How does a small protein grip a surface built to handle phosphates? This site on a deoxynucleotide monophosphate kinase, from an uncultured Caudovirales phage, is lined with lysines and arginines, interspersed with acids and nonpolar patches. Any polar group buried here gives up water and needs a partner in return.

Target sequence: MILIALTGAATSGKGIVSKRLAQRHDFHACRFAEPIKQMLGQGLGLTHEQIDGREKALPMERFGGLTPRHLMQTLGTEWGRRMVHSDLWINLWKEKLPGMGDLVVVDDLRFPNEAMAVRQMGGIIWRVIRPGVPVSDHPSERLQAEISVDATLLNTSSIGALCGLVDAEVQKALNRA

Starting binder: MDFFDGFDEEQLDIAMLYAYEFKLDVDDDDFYDFEEDELKENYIAQIAEELGIDEDEAEEFLEYVEENRDDLDELLNQ

Predicted structure:
């Protein structure tokens, strides 16, 4: 198994990197947050547009004007990480990981305990950086910046250039395996 | 397309990258603390600066790229 975890600030280009890995290199893309989204979809009946689409920030009348994003934040952090276990979502991800195949990318790495779990599984961590983009004061942005990584992809030019960096880093990972 | 006239190829490639990143980053859990409009405004400003256009024109560019999503999939398979 080759396990890659992606981290990086908002607007860094992580989504492009993840999609290149999936489409060109046959990686199975996954997220630590997937169970949160499944619980909202299956349990509360939220639609794909409300969970992953343009309605994520739209208030919902049947939930007192709360947004799908608010529900995801409180389910993930207030309930899951704080009330149940700081590693709740990580442990669920670990249970599903053997079924994901030999090439896996988890593209939402944000927290030090997630980074520790990836390294314990023998995975590698890539940071995607777009120089000159302001770093947000949001707590997840600060925690992400403190994580030690194995490679940095500098997103400074075209899509083709970024994809070339991905391809080169994939080749390095394959050679180590 | 008329949006592509008058810009060099490198400028357009970088601006297209910003537009595609927005579409992918909307679903990213890293943005739980952000409103979608805040993220959209950040990408509009980056496109406007890269192309040397105003933000209304940059928003039109962003919306045009959303309608041409198949081009990203093609680029990412090369």
């Amino acid at each position: 198994m080759i396990l890659i975890a992606l981290t990086g600030a908002a607007t860094s280009g992580k989504g492009i990197v993840s999609k290149r890995l999936a489409q060109r290199h046959d990686f199975h893309a996954c997220r630590f947050a997937e169970p949160i989204k499944q619980m909202l979809g299956q349990g509360l009946g939220l639609t794909h547009e409300q969970i992953d689409g343009r309605e994520k920030a739209l208030p919902m009348e049947r939930f007192g004007g709360l947004t799908p994003r608010h529900l995801m934040q409180t389910l993930g952090t207030e309930w899951g990480r704080r009330m149940v276990h700081s590693d709740l979502w990580i442990n669920l991800w670990k249970e599903k990981l053997p079924g994901m195949g030999d090439l896996v990318v988890v593209d939402d790495l944000r927290f030090p305990n997630e980074a520790m779990a990836v390294r314990q599984m023998g995975g590698i961590i890539w940071r995607v950086i777009r120089p000159g983009v302001p770093v947000s004061d949001h707590p997840s942005e600060r925690l992400q910046a403190e994580i030690s990584v194995d490679a940095t992809l500098l997103n400074t030019s075209s899509i083709g250039a970024l994809c070339g960096l991905v391809d080169a880093e994939v080749q390095k990972a394959l050679n180590r395996a | 397309m008329d949006f592509f006239d008058g810009f060099d190829e490198e400028q357009l490639d970088i601006a297209m990258l910003y537009a595609y990143e927005f579409k992918l980053d909307v679903d990213d859990d890293d943005f739980y603390d952000f409103e979608e409009d805040e993220l959209k405004e950040n990408y509009i400003a980056q496109i406007a600066e890269e192309l040397g256009i105003d933000e209304d024109e940059a928003e039109e560019f962003l919306e045009y790229v959303e309608e041409n999503r198949d081009d990203l999939d093609e680029l990412l398979n090369q």

The binder has 78 residues, and its three helices and an acidic loop face the target. Every structure and every effect on binding described here comes from computational prediction, with no laboratory measurement behind it. All mutations are in the binder, and each mutant is built on and compared with the working design, the best so far.

## Mutant 1

Is it true that Leu17Lys, Glu21Lys, Asp30Glu and Glu66Leu would leave binding unaffected? Prediction: no, binding drops.

The mutant has no reliable placement on the target. In the working design, Leu17 rests on target Ile16 and Ile159, while Glu21, Asp30 and Glu66 pair with target Arg130, Lys14 and Arg54, respectively. Trading acids for lysine and leucine plausibly suits this positive surface poorly. The starting binder stays.

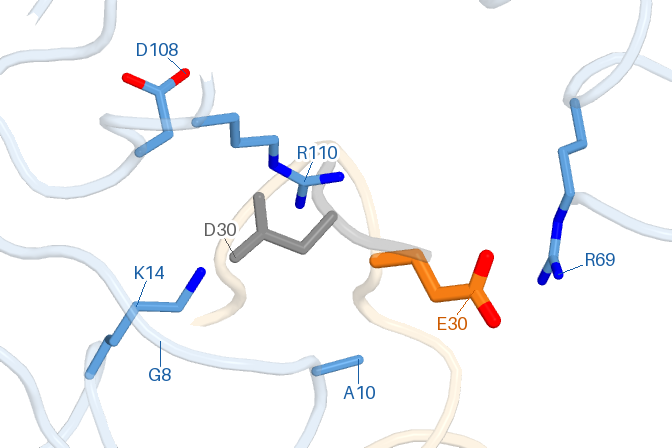
Asp30Glu near target Lys14, Asp108 and Arg110, with the old side chain gray, the new one orange and target residues blue. Here and below, any dashes link polar atoms that lie close in one sampled model; only those that persist from model to model count as bonds in the text.

## Mutant 2

What happens when the binder carries Leu17Asn, Tyr32Phe, Phe34Ile and Asn77Ala? Prediction: binding improves greatly.

In helix 1, Asn17 replaces a purely nonpolar contact with hydrogen bonds to target Arg130, Asn155 and the backbone of Ser157 and Ser158, while Glu21 lets go of Arg130 and Asn155. In the loop, Phe32 extends its packing from target Arg110 to Met72 and Gln73, and Ile34 sits against His138 and Glu141. Ala77 gives up a hydrogen bond to target Gln23. No mutation can be credited alone, and all four enter the working design.

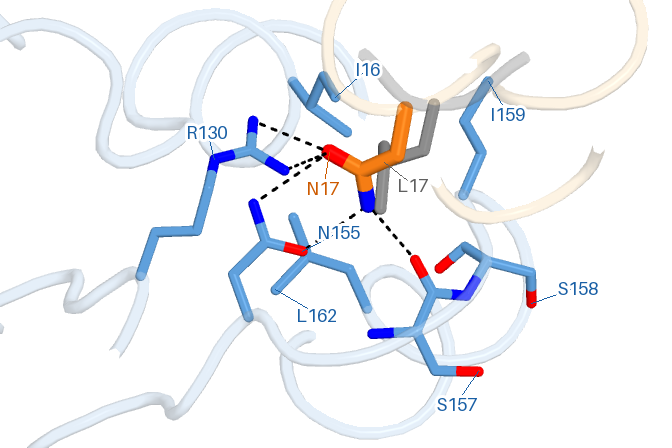
Leu17Asn among target Arg130, Asn155, Ser157, Ser158 and Ile159.

## Mutant 3

What is the effect of Asp28Asn on binding? Prediction: strongly negative.

Asp28, in the loop, forms salt bridges with target Lys56 and Arg69. Asparagine is similar in size but neutral, and it only grazes the target, suggesting that the charge is what counts. Asp28 stays.

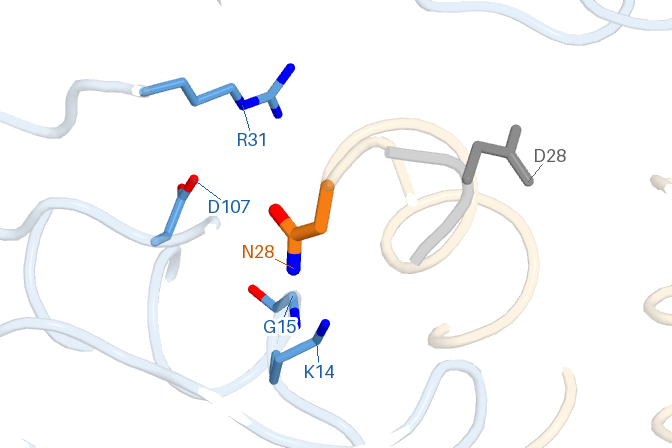
Asp28Asn near target Gly15, Arg31 and Asp107, with the old binder overlaid on the new pose.

## Mutant 4

With Phe31Asn, is binding tightened or loosened? Prediction: loosened considerably, by the look of it.

The loop's Phe31 lies against target Ala9 and Ala10. Asn31 instead hydrogen-bonds to target Arg110 and Glu141, and packing is also lost at binder Tyr20, Asp73 and Leu76. In this setting, the new bonds apparently fail to compensate. The mutation is discarded.

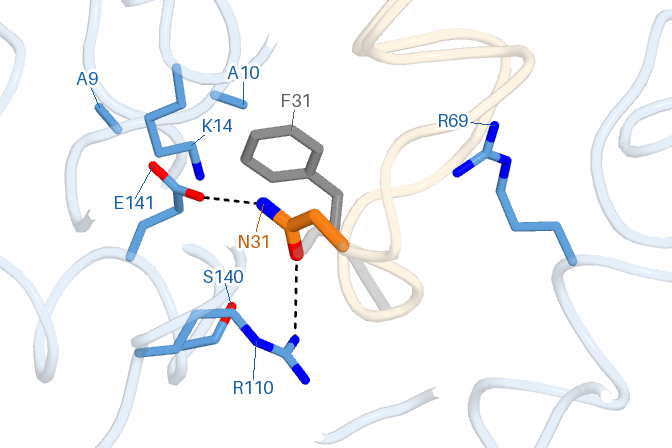
Phe31Asn beside target Ala9, Ala10, Arg110 and Glu141.

## Mutant 5

Would Asp30Thr leave binding as it is? Prediction: no, binding rises.

Asp30 forms salt bridges with target Lys14 and Arg110, but it also presses against the target's Asp108. Threonine gives up the bridges, keeps the packing and adds a backbone hydrogen bond to Arg110. Removing a negative charge from beside another probably outweighs the loss. Thr30 joins the working design.

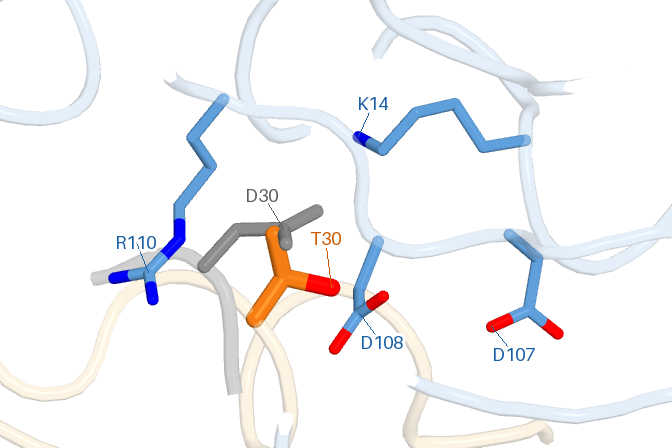
Asp30Thr among target Lys14, Asp107, Asp108 and Arg110.

## Mutant 6

What becomes of binding with Glu10Asp, Val26Ser and Asp28Asn? Prediction: it deteriorates sharply.

Position 10 has no stable contact either way. Ser26, at the end of helix 1, loses valine's packing on target Lys14 and Gly15, and Asn28 again forfeits the salt bridges. The latter could explain the drop by itself. The working design stands.

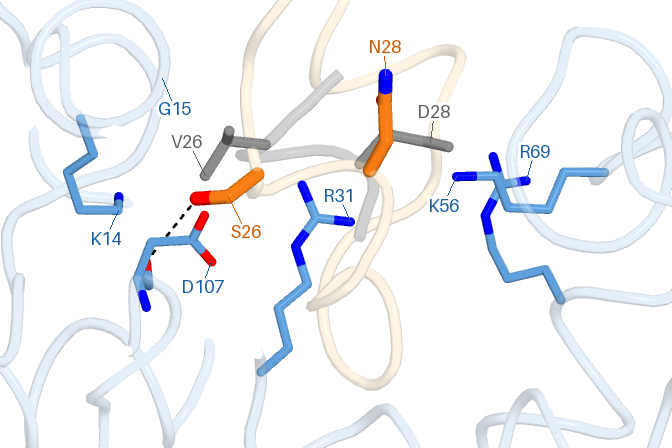
Val26Ser and Asp28Asn near target Lys14, Gly15, Lys56 and Arg69.

## Mutant 7

What is the effect of Tyr20His, Leu24Ala, Ile34Leu and Leu75Glu? Prediction: strongly negative.

No dependable pose emerges. In the working design, Tyr20, Leu24 and Leu75 cover a patch that includes target Ile16 and Ile159, and Ile34 touches His138 and Glu141. Smaller or more polar side chains probably cover that patch badly, though the causes cannot be separated. None is kept.

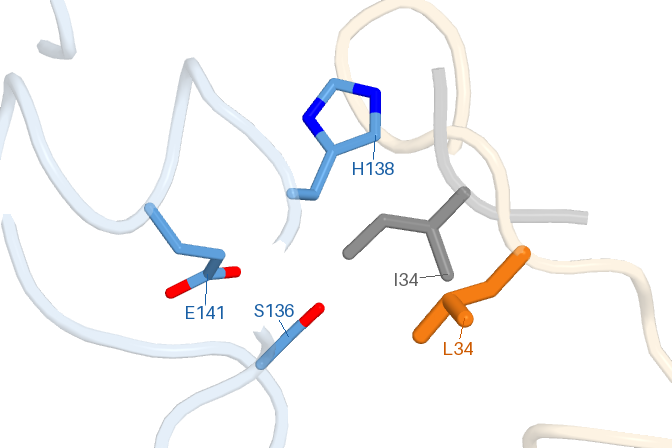
Ile34Leu near target Ser136, His138 and Glu141.

## Mutant 8

Do Ile14Val, Asp28Asn and Asn42Met tighten or loosen binding? Prediction: they loosen it markedly.

Val14 still touches target Ser157, and Met42, in helix 2, is as marginal as the asparagine it replaces. Asn28 rests on target Arg31 without salt bridges, and Asn17 cedes target Arg130 and Asn155 to Glu21. The missing charge is again the likeliest cause, and the mutant is set aside.

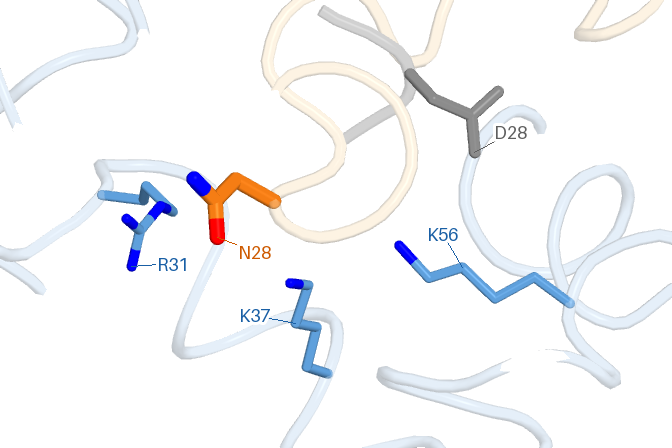
Asp28Asn near target Arg31, Lys37 and Lys56, with the old binder overlaid on the new pose.

## Mutant 9

Is binding indifferent to Phe31Ile, Phe32Lys, Asp33Glu and Ala77Tyr? Prediction: no, it falls steeply.

Ile31 touches only target Ala33, Lys32 loses the ring's packing on Met72 and Gln73, and Glu33 loses aspartate's hydrogen bonds to His138 and Ser140. Tyr77 gains a hydrogen bond to target Gln23, which seems too little to offset the disrupted loop. Nothing carries forward.

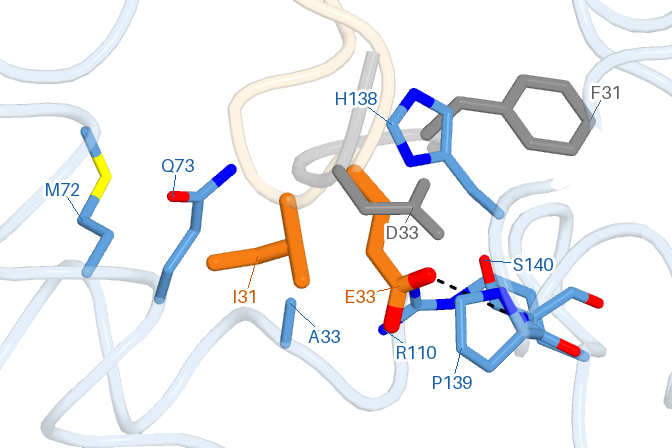
Phe31Ile and Asp33Glu near target Ala33, His138, Pro139 and Ser140, with the old binder overlaid on the new pose.

## Mutant 10

How does binding respond to Tyr18Leu? Prediction: it weakens greatly.

Both side chains lie against target Arg130, so the local contact does not explain the result. Elsewhere some contacts form and others break, including Glu21's hydrogen bond to the backbone of target Lys14. Tyr18 stays.

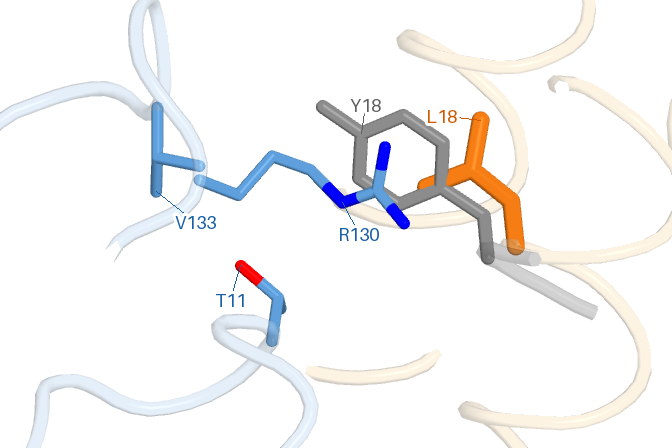
Tyr18Leu beside target Thr11, Arg130 and Val133.

## Mutant 11

What is the effect of Asp29Glu, Arg69Trp and Ala77Val? Prediction: strongly negative.

Asp29 pairs with target Arg31, Lys37 and Lys56, whereas the longer Glu29 pairs with Lys56 and the target's Arg69. The binder's own Arg69 sits near target Lys19, and tryptophan removes that repulsion without finding a contact. Val77 packs against target Lys19 and Arg20. Contacts lost at binder Thr30, Phe31 and Asp33 suggest a displaced loop. The working design is unchanged.

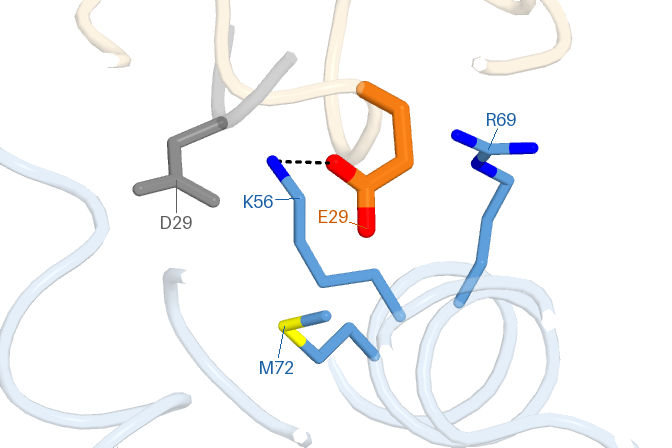
Asp29Glu near target Lys56, Arg69 and Met72, with the old binder overlaid on the new pose.

## Mutant 12

With Asp33Glu, Leu75Ile and Gln78Leu, is binding tighter or looser? Prediction: much looser.

The model cannot settle on a binding pose. In the working design, Asp33 hydrogen-bonds to target His138 and Ser140, Leu75 packs on Ile159, and Gln78 makes a backbone hydrogen bond to Arg24. The first two may depend on exact length and shape, but neither is tested alone. All three mutations are dropped.

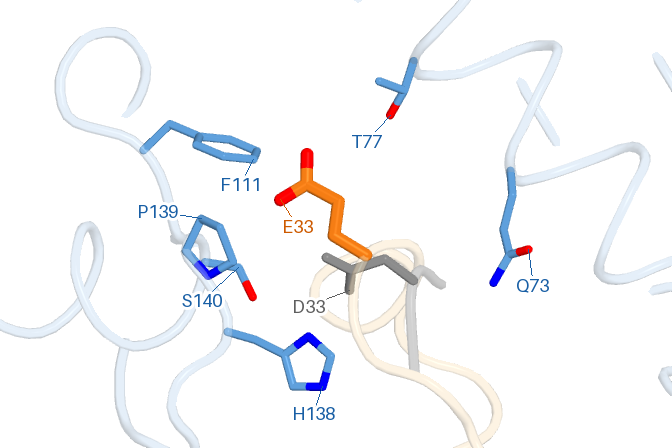
Asp33Glu near target His138, Pro139 and Ser140.

## Mutant 13

With Thr30 now in place, would Phe31Asn leave binding unaffected? Prediction: no, binding drops sharply.

Asn31 hydrogen-bonds to target Arg110, Ser140 and Glu141, but loses the ring's contact with Ala9 and Ala10 and the backbone bond to Arg69. Its neighbors rearrange too, and the exchange again appears unfavorable. Phe31 stays.

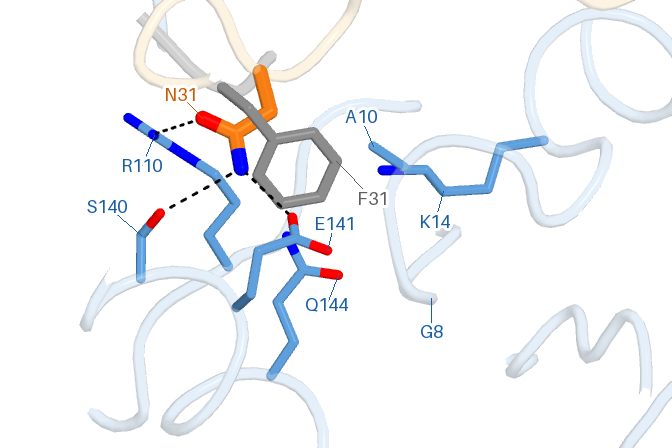
Phe31Asn among target Ala10, Arg110, Ser140 and Glu141.

## Mutant 14

What happens when the Thr30 design carries Asp28Asn alone? Prediction: binding deteriorates severely.

The salt bridges to target Lys56 and Arg69 vanish, and binder Phe31 shifts from target Ala9 and Ala10 to Met72 and Gln73. The charge seems to help position the whole loop, and Asp28 is retained.

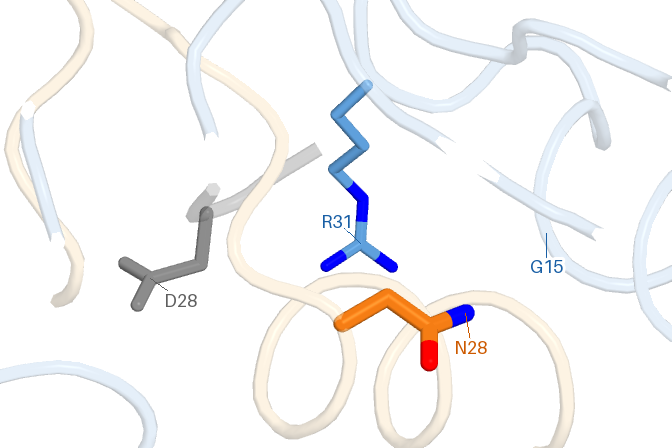
Asp28Asn near target Gly15 and Arg31, with the old binder overlaid on the new pose.

## Mutant 15

What is the effect of Tyr18Leu, Phe31Asn and Leu76Val? Prediction: positive.

Leu18 keeps the contact with target Arg130. Asn31 hydrogen-bonds to target Arg110, Ser140 and Glu141, this time preserving the backbone bond to Arg69. In helix 3, Val76 broadens its packing from target Lys19 to Arg20 and Cys163. The first two mutations each fare badly alone, so their effects evidently depend on context, and Leu76Val is never tested separately. All three enter the working design.

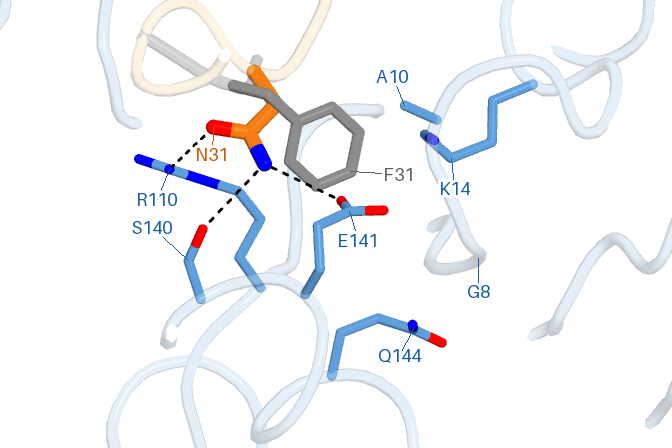
Phe31Asn beside target Lys14, Arg110, Ser140 and Glu141.

## Mutant 16

Do Tyr20Phe, Leu24Ala, Asp25Asn and Asp29Glu tighten or loosen binding? Prediction: they loosen it greatly.

No trustworthy pose is found. In the working design, Tyr20 and Leu24 pack on target Ile16 and Lys19, Asp25 makes a backbone hydrogen bond to Lys56, and Asp29 pairs with Lys56 and Arg69. Leu24Ala and Asp29Glu both recur from earlier weakened mutants, making them suspects without proving either responsible. The working design holds.

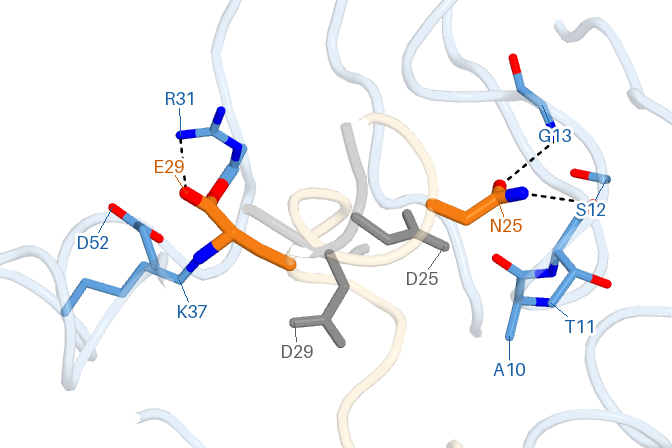
Asp29Glu and Asp25Asn near target Thr11, Arg31, Lys37 and Asp52.

## What the target wants

The best design is mutant 15, which carries Leu17Asn, Tyr18Leu, Asp30Thr, Phe31Asn, Tyr32Phe, Phe34Ile, Leu76Val and Asn77Ala. Its interface is modelled with confidence, and it is predicted to bind far better than the starting binder.

Final binder: MDFFDGFDEEQLDIAMNLAYEFKLDVDDDTNFDIEEDELKENYIAQIAEELGIDEDEAEEFLEYVEENRDDLDELVAQ

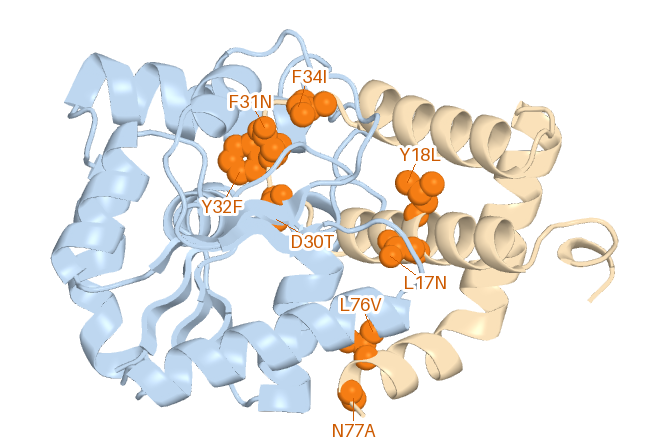
The final complex, with the target pale blue, the binder pale orange and side chains that differ from the start shown as orange spheres.

In the loop, the predictions favor acids where they meet the target's bases: Asp28 ends up paired with target Arg31 and Lys37, and Asp29 with Lys56 and Arg69. They favor neutral threonine at position 30, beside target Asp108. The evidence is clearest for positions 28 and 30, each tested alone. Phe32 supplies a ring against target Met72 and Gln73.

On the helices, the favored design uses Asn17 to hydrogen-bond to target Arg130 and the Asn155 loop, and Glu21 to accept backbone hydrogen bonds from target Lys14, Gly15 and Ile16. Tyr20, Leu24, Leu75 and Val76 provide nonpolar cover around target Ile16, Ile159 and Cys163.

The predictions argue against neutralizing Asp28 and against making Tyr18Leu or Phe31Asn alone. More tentatively, since these changes come only in groups, they disfavor lysine at 17, 21 or 32, shrinking Leu24, and lengthening Asp29 or Asp33.